Designing a minibinder for a SWIM zinc finger

The target is a SWIM zinc finger from Bacillota.

Target sequence: MGIVDISSHKSVWRGLEYYKQNKVVSYKENKDGTYEGIVEGSGNENYRVHLDMAHPRKSTCNCPMADGRMVICKHIVAVSFCVDESEAERFKNEKTRYSSEEDERRSKKYDKYIRYARSLPKSALCEAYAEIMVELDELKLKSK

Starting binder sequence: NKFNFSKEEEEEVEEMFAENLVQLMLAKDDLLENMSDEDVLERVDDILDYGKATYKFMLEFYQ

Computed backbone of the complex, before any changes:
């Protein structure tokens, strides 16, 4: 499971836009195989990314959204596309690409679900989130 | 509970929470459709772990 598999759909696409716009100012590989990156933010600030491709949830960014918490923001995603250009190439081609009936169905399902999620009052969103996490835990137990 | 986010940052965070719910909903669908598929189970585990980690943030944000 890579960075793009655990990040939100919006963060993946915004990260791709940052990558395409050359917002990743620089990046380098560390001795342990992790990466450091500098990403230009929207407010004339640069953010510092620590990217761990082997343990994606250990990745960090000091932007307001991700600083001090386990959040895979668009800046982390953008650096990951610099490191793994084949993933960037795959996502660039998806716009022209209901390559299968399954891909089209999944995209339409996403659109339906995101409209639903955006429509929820704050308390209902929190309840729906908790409910589905419990359901997933239960379904996982049945799968074992 | 005050994160001192700009209005734009608050909107980005709110959208992230909505998208996280969608990812959990899609993970549920994938699991129900492919309950014995080990690759699906692993992907669902990763999505669920990320969702659990950000749930604490969401509760604080909307508190």
């Amino acid at each position: 499971m890579g960075i793009v598999d655990i990040s939100s759909h919006k963060s993946v696409w915004r990260g791709l836009e940052y990558y395409k716009q050359n917002k990743v100012v620089s990046y380098k590989e560390n001795k342990d195989g992790t990466y450091e990156g500098i990403v230009e933010g929207s407010g004339n600030e640069n953010y510092r990314v620590h990217l761990d491709m082997a343990h994606p949830r250990k990745s960090t960014c000091n932007c307001p959204m991700a600083d001090g918490r386990m959040v895979i923001c668009k800046h982390i995603v953008a650096v990951s596309f610099c490191v793994d250009e084949s993933e960037a190439e795959r996502f660039k081609n998806e716009k022209t690409r209901y390559s299968s009936e399954e891909d089209e169905r999944r995209s339409k399902k996403y659109d339906k679900y995101i409209r639903y999620a955006r429509s929820l009052p704050k308390s209902a969103l929190c309840e729906a989130y908790a409910e589905i996490m419990v359901e997933l835990d239960e379904l996982k137990l049945k799968s074992k | 509970n005050k994160f001192n986010f700009s209005k734009e940052e608050e909107e980005e965070v709110e959208e992230m929470f909505a998208e996280n719910l969608v990812q959990l909903m899609l993970a549920k669908d994938d699991l129900l459709e492919n309950m014995s598929d080990e690759d699906v189970l692993e992907r669902v585990d990763d999505i669920l772990d990320y969702g659990k980690a950000t749930y604490k943030f969401m509760l604080e944000f909307y508190q």

Every structure described here, and every gain, loss or neutral effect, is a computational estimate rather than a measurement.

1. The starting binder, our first parent sequence, receives F3R and L24I. F3, in a loop, rests against target R69, while L24 in helix 1 meets target Y129, I132, M133 and L136. The mutant scores level with the parent and is set aside. I24 keeps all four partners, suggesting that either aliphatic shape fits. R3 puts a positive charge near target R69 with no evident net cost.

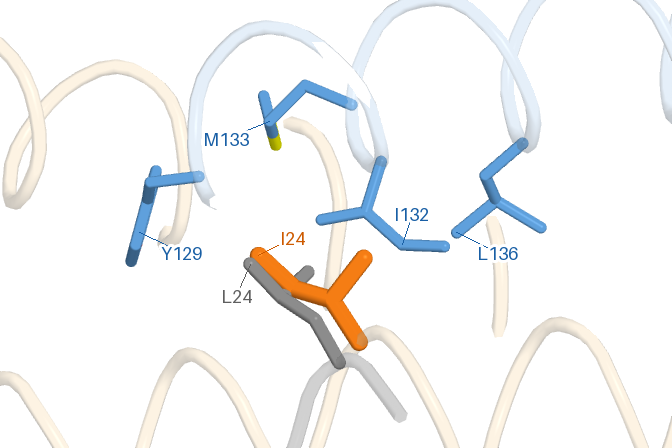
L24I among target Y129, I132, M133 and L136, with the old side chain gray, the new one orange and target residues blue. Dashes in these pictures mark polar contacts in a single prediction; some don't hold up in repeat predictions, and the text doesn't count them.

2. Next come L31G and D46Y. L31 in helix 1 touches target L139 and K140; D46 in helix 2 touches target I6 and forms a salt bridge with R57. The prediction is essentially unchanged, so the parent stays. G31 loses most of its contact, while Y46 lies against target M1, I6 and R57, so the effects may cancel.

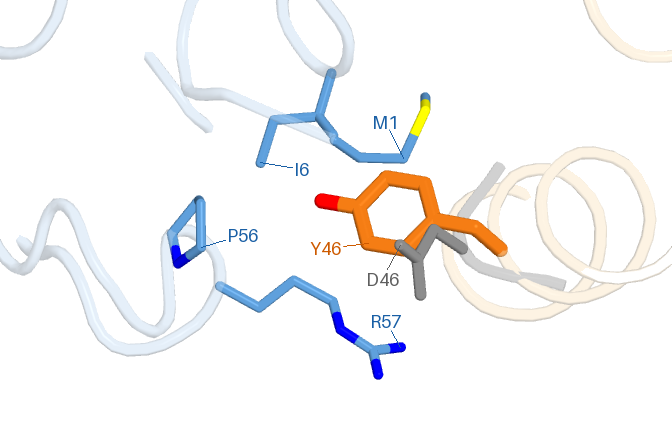
D46Y beside target M1, I6, P56 and R57.

3. Y50F and T54Y both alter helix 2. Y50 contacts target V71 and I72 and hydrogen-bonds to the I72 backbone, and T54 hydrogen-bonds to target Y129. The result is a predicted gain, and this mutant becomes the parent sequence. F50 settles among target I6, R57, M70 and I72, while Y54 covers V71. Two rings probably bury this largely nonpolar patch better than one, though neither substitution is tested alone.

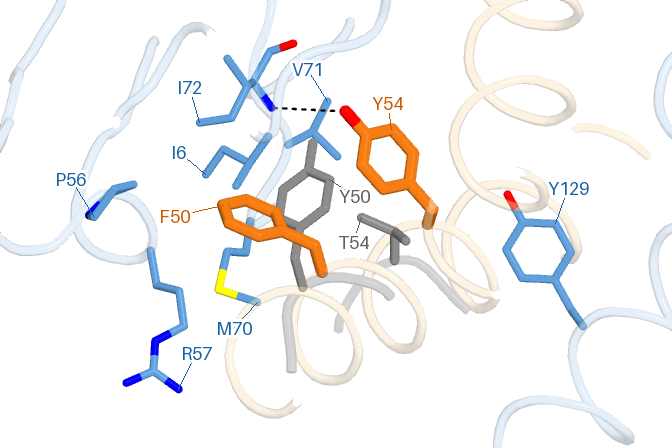
Y50F and T54Y with target I6, R57, M70, V71, I72 and Y129.

4. In helix 1, L21E is paired with Q23I. L21 sits among target A117, L125, A128 and Y129, whereas Q23 only grazes target D5 and Y110. This mutant scores far below the parent and is dropped. It cannot be placed reliably on the target, so its contacts are unknown. Forcing a charge into the hydrophobic site around binder L21 is a likely cause, although Q23I may contribute.

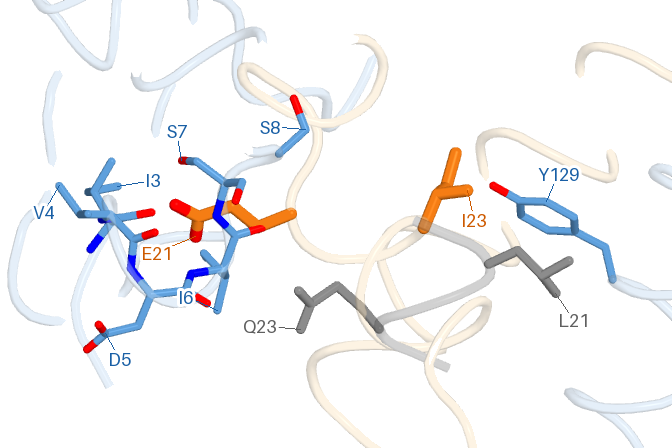
L21E and Q23I laid onto the parent's pose, near target D5, I6, S7 and Y129.

5. L26W and F57Q change one residue in each helix. L26 leans on target K109 and Y113, and F57 on target R69 and V71. A predicted loss follows, and neither is kept. W26 touches target R106, K109 and Y110 but not Y113, and Q57 retains only target R69. Binder D30 and E33 also lose salt bridges. The bulky indole may disturb its neighbors, while glutamine likely covers nonpolar surface poorly.

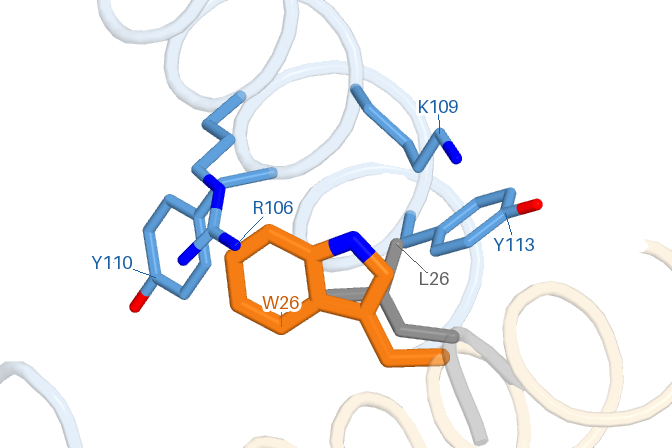
L26W with target R106, K109, Y110 and Y113.

6. Consider F3P with N20Q. F3 contacts target R69, and N20 in helix 1 hydrogen-bonds to target Y129. The predicted effect is neutral, leaving the parent in place. P3 touches target P64 instead, and Q20 trades the hydrogen bond for packing against the same tyrosine. With mutant 1, this suggests that binder position 3 is permissive.

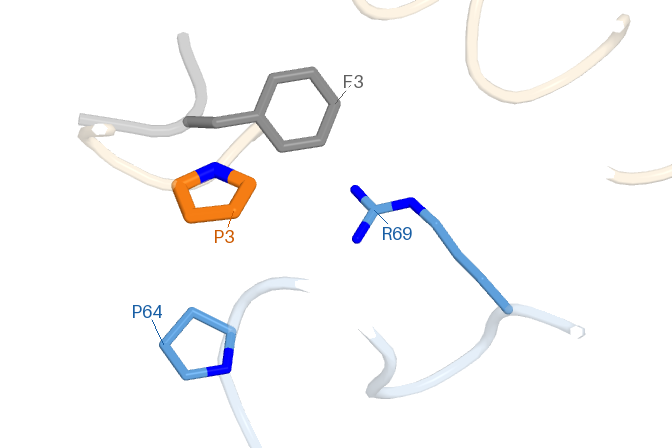
F3P near target P64 and R69.

7. E15K and L31P both fall in helix 1. E15 touches target K10 and forms a salt bridge with R118; L31 lies against target L139 and K140. The predicted loss is large, and both are discarded. No dependable model of the complex emerges, but chemistry offers two explanations: lysine would face two positive target residues, and proline, lacking a backbone NH, tends to break helices.

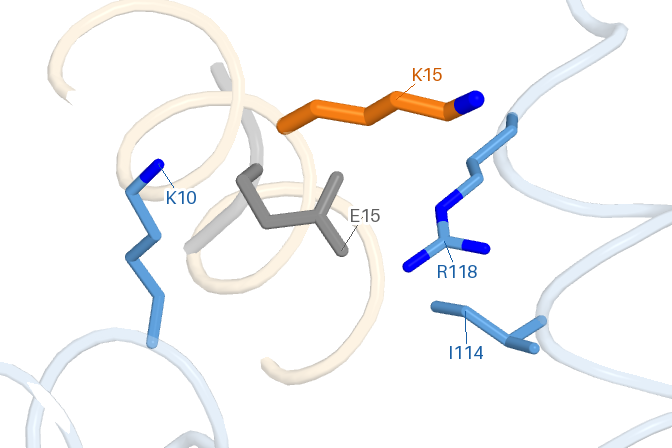
E15K laid onto the parent's pose, beside target K10, I114 and R118.

8. This mutant combines A18S and L21G. A18 meets target A117, and L21, one turn along, contacts target A117, L125, A128 and Y129. It scores far below the parent, which is retained. Its position on the target is uncertain. Glycine would leave a hydrophobic cavity and loosen the helix, and together with mutant 4 this points to L21 as an anchor, though it is never changed alone.

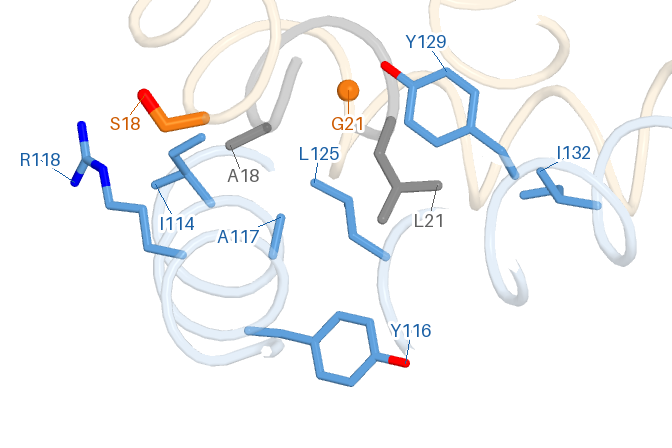
L21G and A18S laid onto the parent's pose, with target A117, L125, Y129 and I132.

9. M35T changes the loop between the helices, where methionine touches target K142 and S143. L48E replaces a helix 2 leucine lying on target M133 and L136. Mutant and parent score about alike, so the parent continues. T35 makes a backbone hydrogen bond to target S143. E48 keeps target L136 and forms a salt bridge with K140, which may offset lost packing and repulsion from target D137.

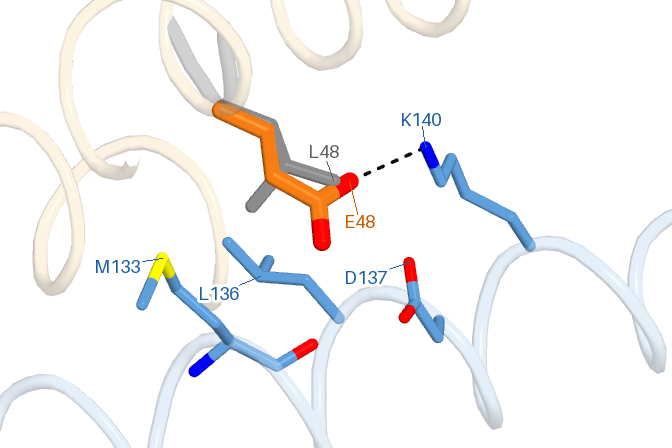
L48E among target M133, L136, D137 and K140.

10. Helix 2 now takes D46E and Y55F. D46 forms a salt bridge with target R57, and Y55 contacts target C126, Y129, A130 and M133. The mutant scores above the parent and replaces it. E46 only brushes target H55 and R57, while F55 keeps all its partners except A130. Shedding a hydroxyl may suit that nonpolar surface, but the contacts do not clearly explain the gain.

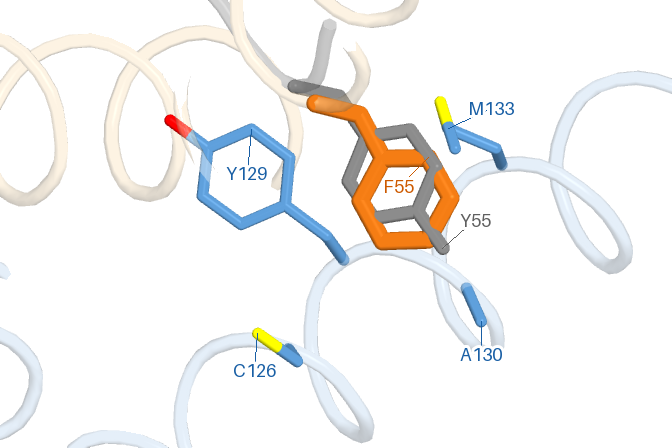
Y55F against target C126, Y129, A130 and M133.

11. N20T and Q23K sit a turn apart in helix 1. In the current parent, N20 scarcely reaches target Y129, and Q23 hydrogen-bonds to target R57. Together they give a predicted gain and enter the parent sequence. T20 presses against target Y129, while K23 touches target I6 and hydrogen-bonds to the backbone of D5 and S7. Threonine's methyl group suits an aromatic neighbor and lysine's amino group suits backbone carbonyls, so either could be responsible.

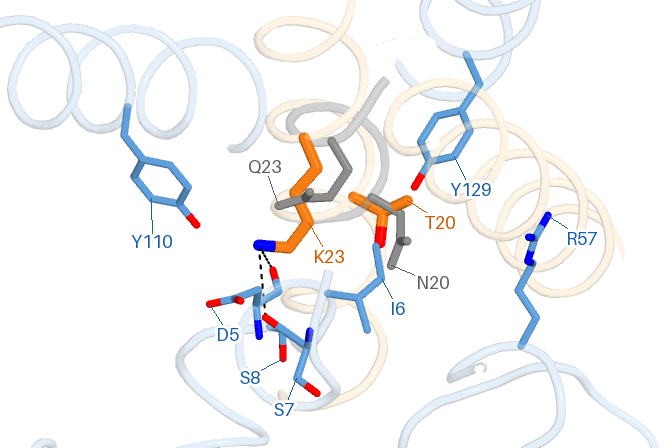
Q23K and N20T with target D5, I6, S7, R57 and Y129.

12. The substitutions here are L31M and L41Q. L31 contacts target L139 and K140, and L41 in helix 2 lies just within reach of target S143. A large predicted loss results, and the parent stands. M31 keeps only target L139, while Q41 hydrogen-bonds to target S143 and the K140 backbone. Some distant helix 1 contacts shift as well. These changes hardly explain so large a loss, especially as mutant 2 tolerates glycine at position 31.

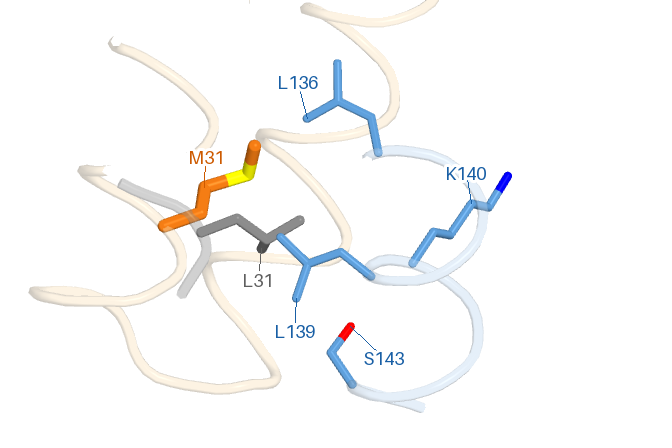
L31M near target L136, L139, K140 and S143.

13. V22A is combined with A53E. V22 in helix 1 nestles among target Y110, Y113 and I114, and A53 in helix 2 faces target M70. The mutant falls far below the parent and is not carried forward. Both new residues keep the same partners, so the cause is not obvious. Alanine may fill its site less completely, or glutamate may pay a desolvation cost beside methionine.

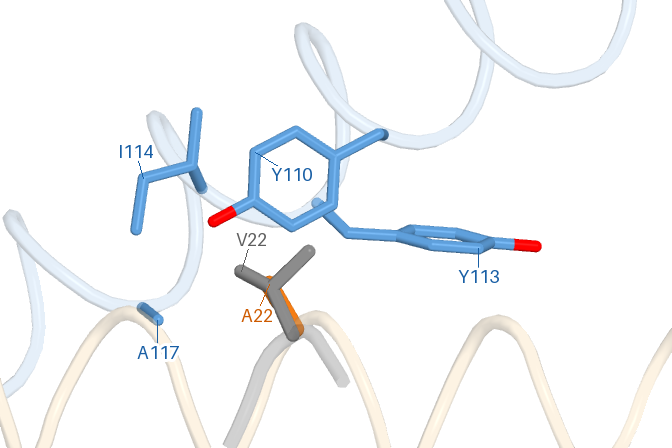
V22A among target Y110, Y113, I114 and A117.

14. A18S returns, now with E19Q. A18 touches target A117; E19 contacts target S8, H9 and Y110, hydrogen-bonding to Y110 and the H9 backbone. The pair brings a predicted loss and is left behind. S18 still meets target A117, and Q19 keeps the backbone bond but loses target Y110. An amide is a weaker acceptor than a carboxylate, which may matter, though serine's lower helix propensity could too.

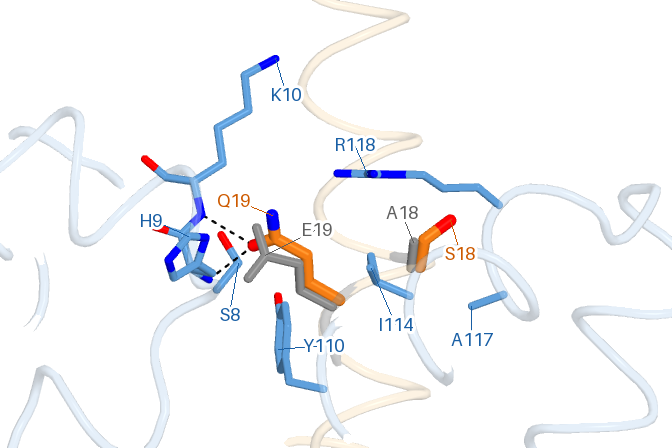
E19Q and A18S with target S8, H9, Y110, I114 and A117.

15. Now take F17I and L48H. F17 in helix 1 hydrogen-bonds through its backbone to target Y129, and L48 contacts target M133, L136 and K140. The mutant scores far below the parent, so neither is adopted. I17 keeps that bond and adds packing, while H48 retains target M133 and L136 and hydrogen-bonds to D137. The contacts leave the loss unexplained. Since mutant 9 tolerates a polar residue at position 48, F17 may matter, perhaps for the binder's own fold.

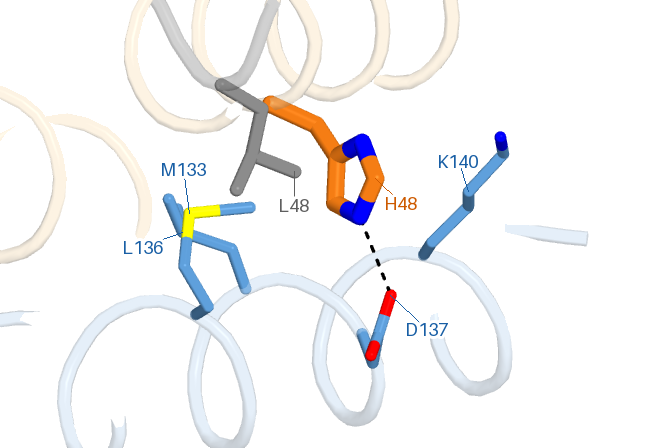
L48H among target M133, L136, D137 and K140.

16. F50V and Y54F revisit two helix 2 positions. F50 contacts target I6, P56, R57, M70 and I72, while Y54 lies on target V71 and hydrogen-bonds to the I72 backbone. The outcome is a large predicted loss, and the parent is unchanged. V50 makes only glancing contact with target I6, and F54 stays on V71 without the hydrogen bond. The emptied pocket, the missing hydroxyl or both are the likely cause.

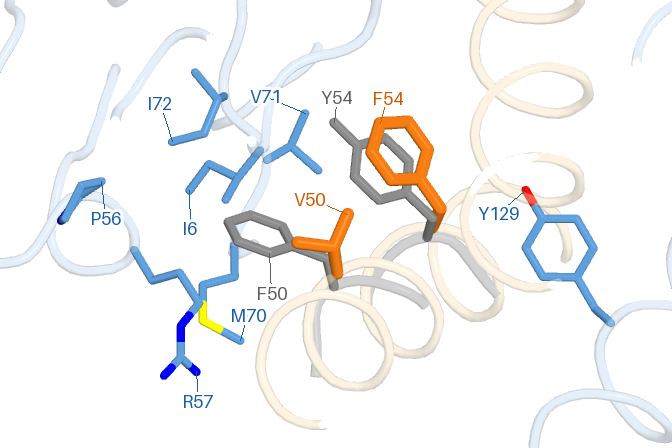
F50V and Y54F with target I6, P56, R57, M70, V71 and I72.

17. Helix 1 receives M16E and L26V. M16 rests on target M65 and V71, and L26 on target K109 and Y113. This mutant scores below the parent and is not kept. E16 retains target M65 but leaves V71, hydrogen-bonding to S8 and S11, and V26 reaches only target Y113. The new polar bonds apparently do not repay the lost nonpolar packing.

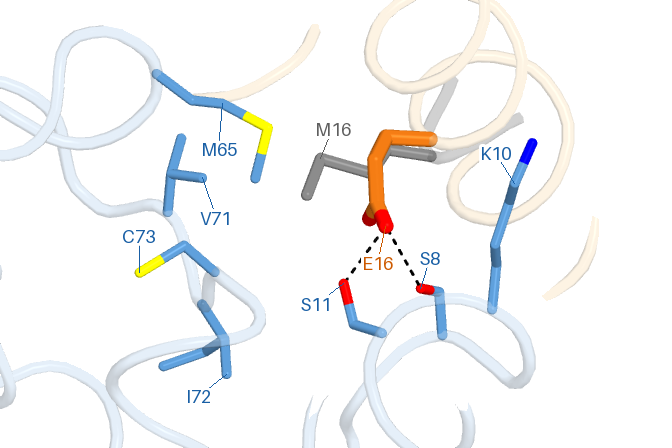
M16E near target S8, S11, M65 and V71.

The best design overall is mutant 11, which scores far above the starting binder and has a confidently predicted interface. It carries N20T, Q23K, D46E, Y50F, T54Y and Y55F.

Final binder sequence: NKFNFSKEEEEEVEEMFAETLVKLMLAKDDLLENMSDEDVLERVDEILDFGKAYFKFMLEFYQ

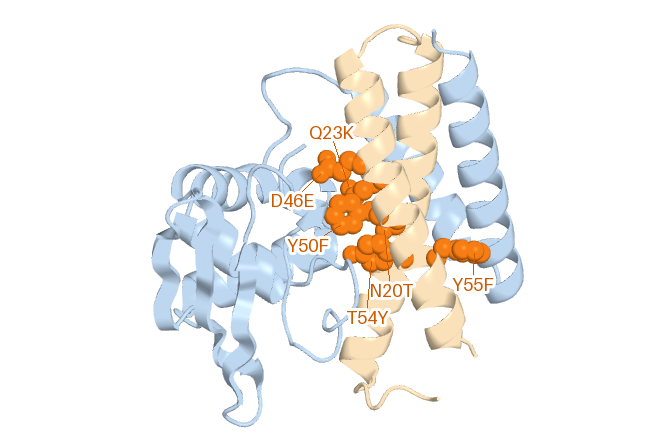
The final complex, with the target pale blue, the binder pale orange and side chains that differ from the start as orange spheres.

For this target, the predictions favor two helices with a well-filled hydrophobic face. On binder helix 1, that means leucine at 21, valine at 22 and an aliphatic residue at 24 against the target's helical surface from Y110 to L136, with M16 and L26 on either side. On helix 2, they favor phenylalanine at 50 between target I6 and I72, tyrosine at 54 to reach the target I72 backbone, and phenylalanine at 55 beside target Y129 and M133.

The favored polar residues have specific partners: binder E15 pairs with target R118, binder E19 with target H9 and Y110, and binder K23 with the backbone of target D5 and S7, while binder T20 rests on target Y129. Binder position 3 appears free to vary.

The predictions argue against charge or glycine at binder position 21, smaller side chains at 22 and 50, charge reversal at 15, proline within helix 1, and polar replacements at 16, 18, 53 and 57. Because all substitutions come in pairs, each of these single-position preferences remains an inference.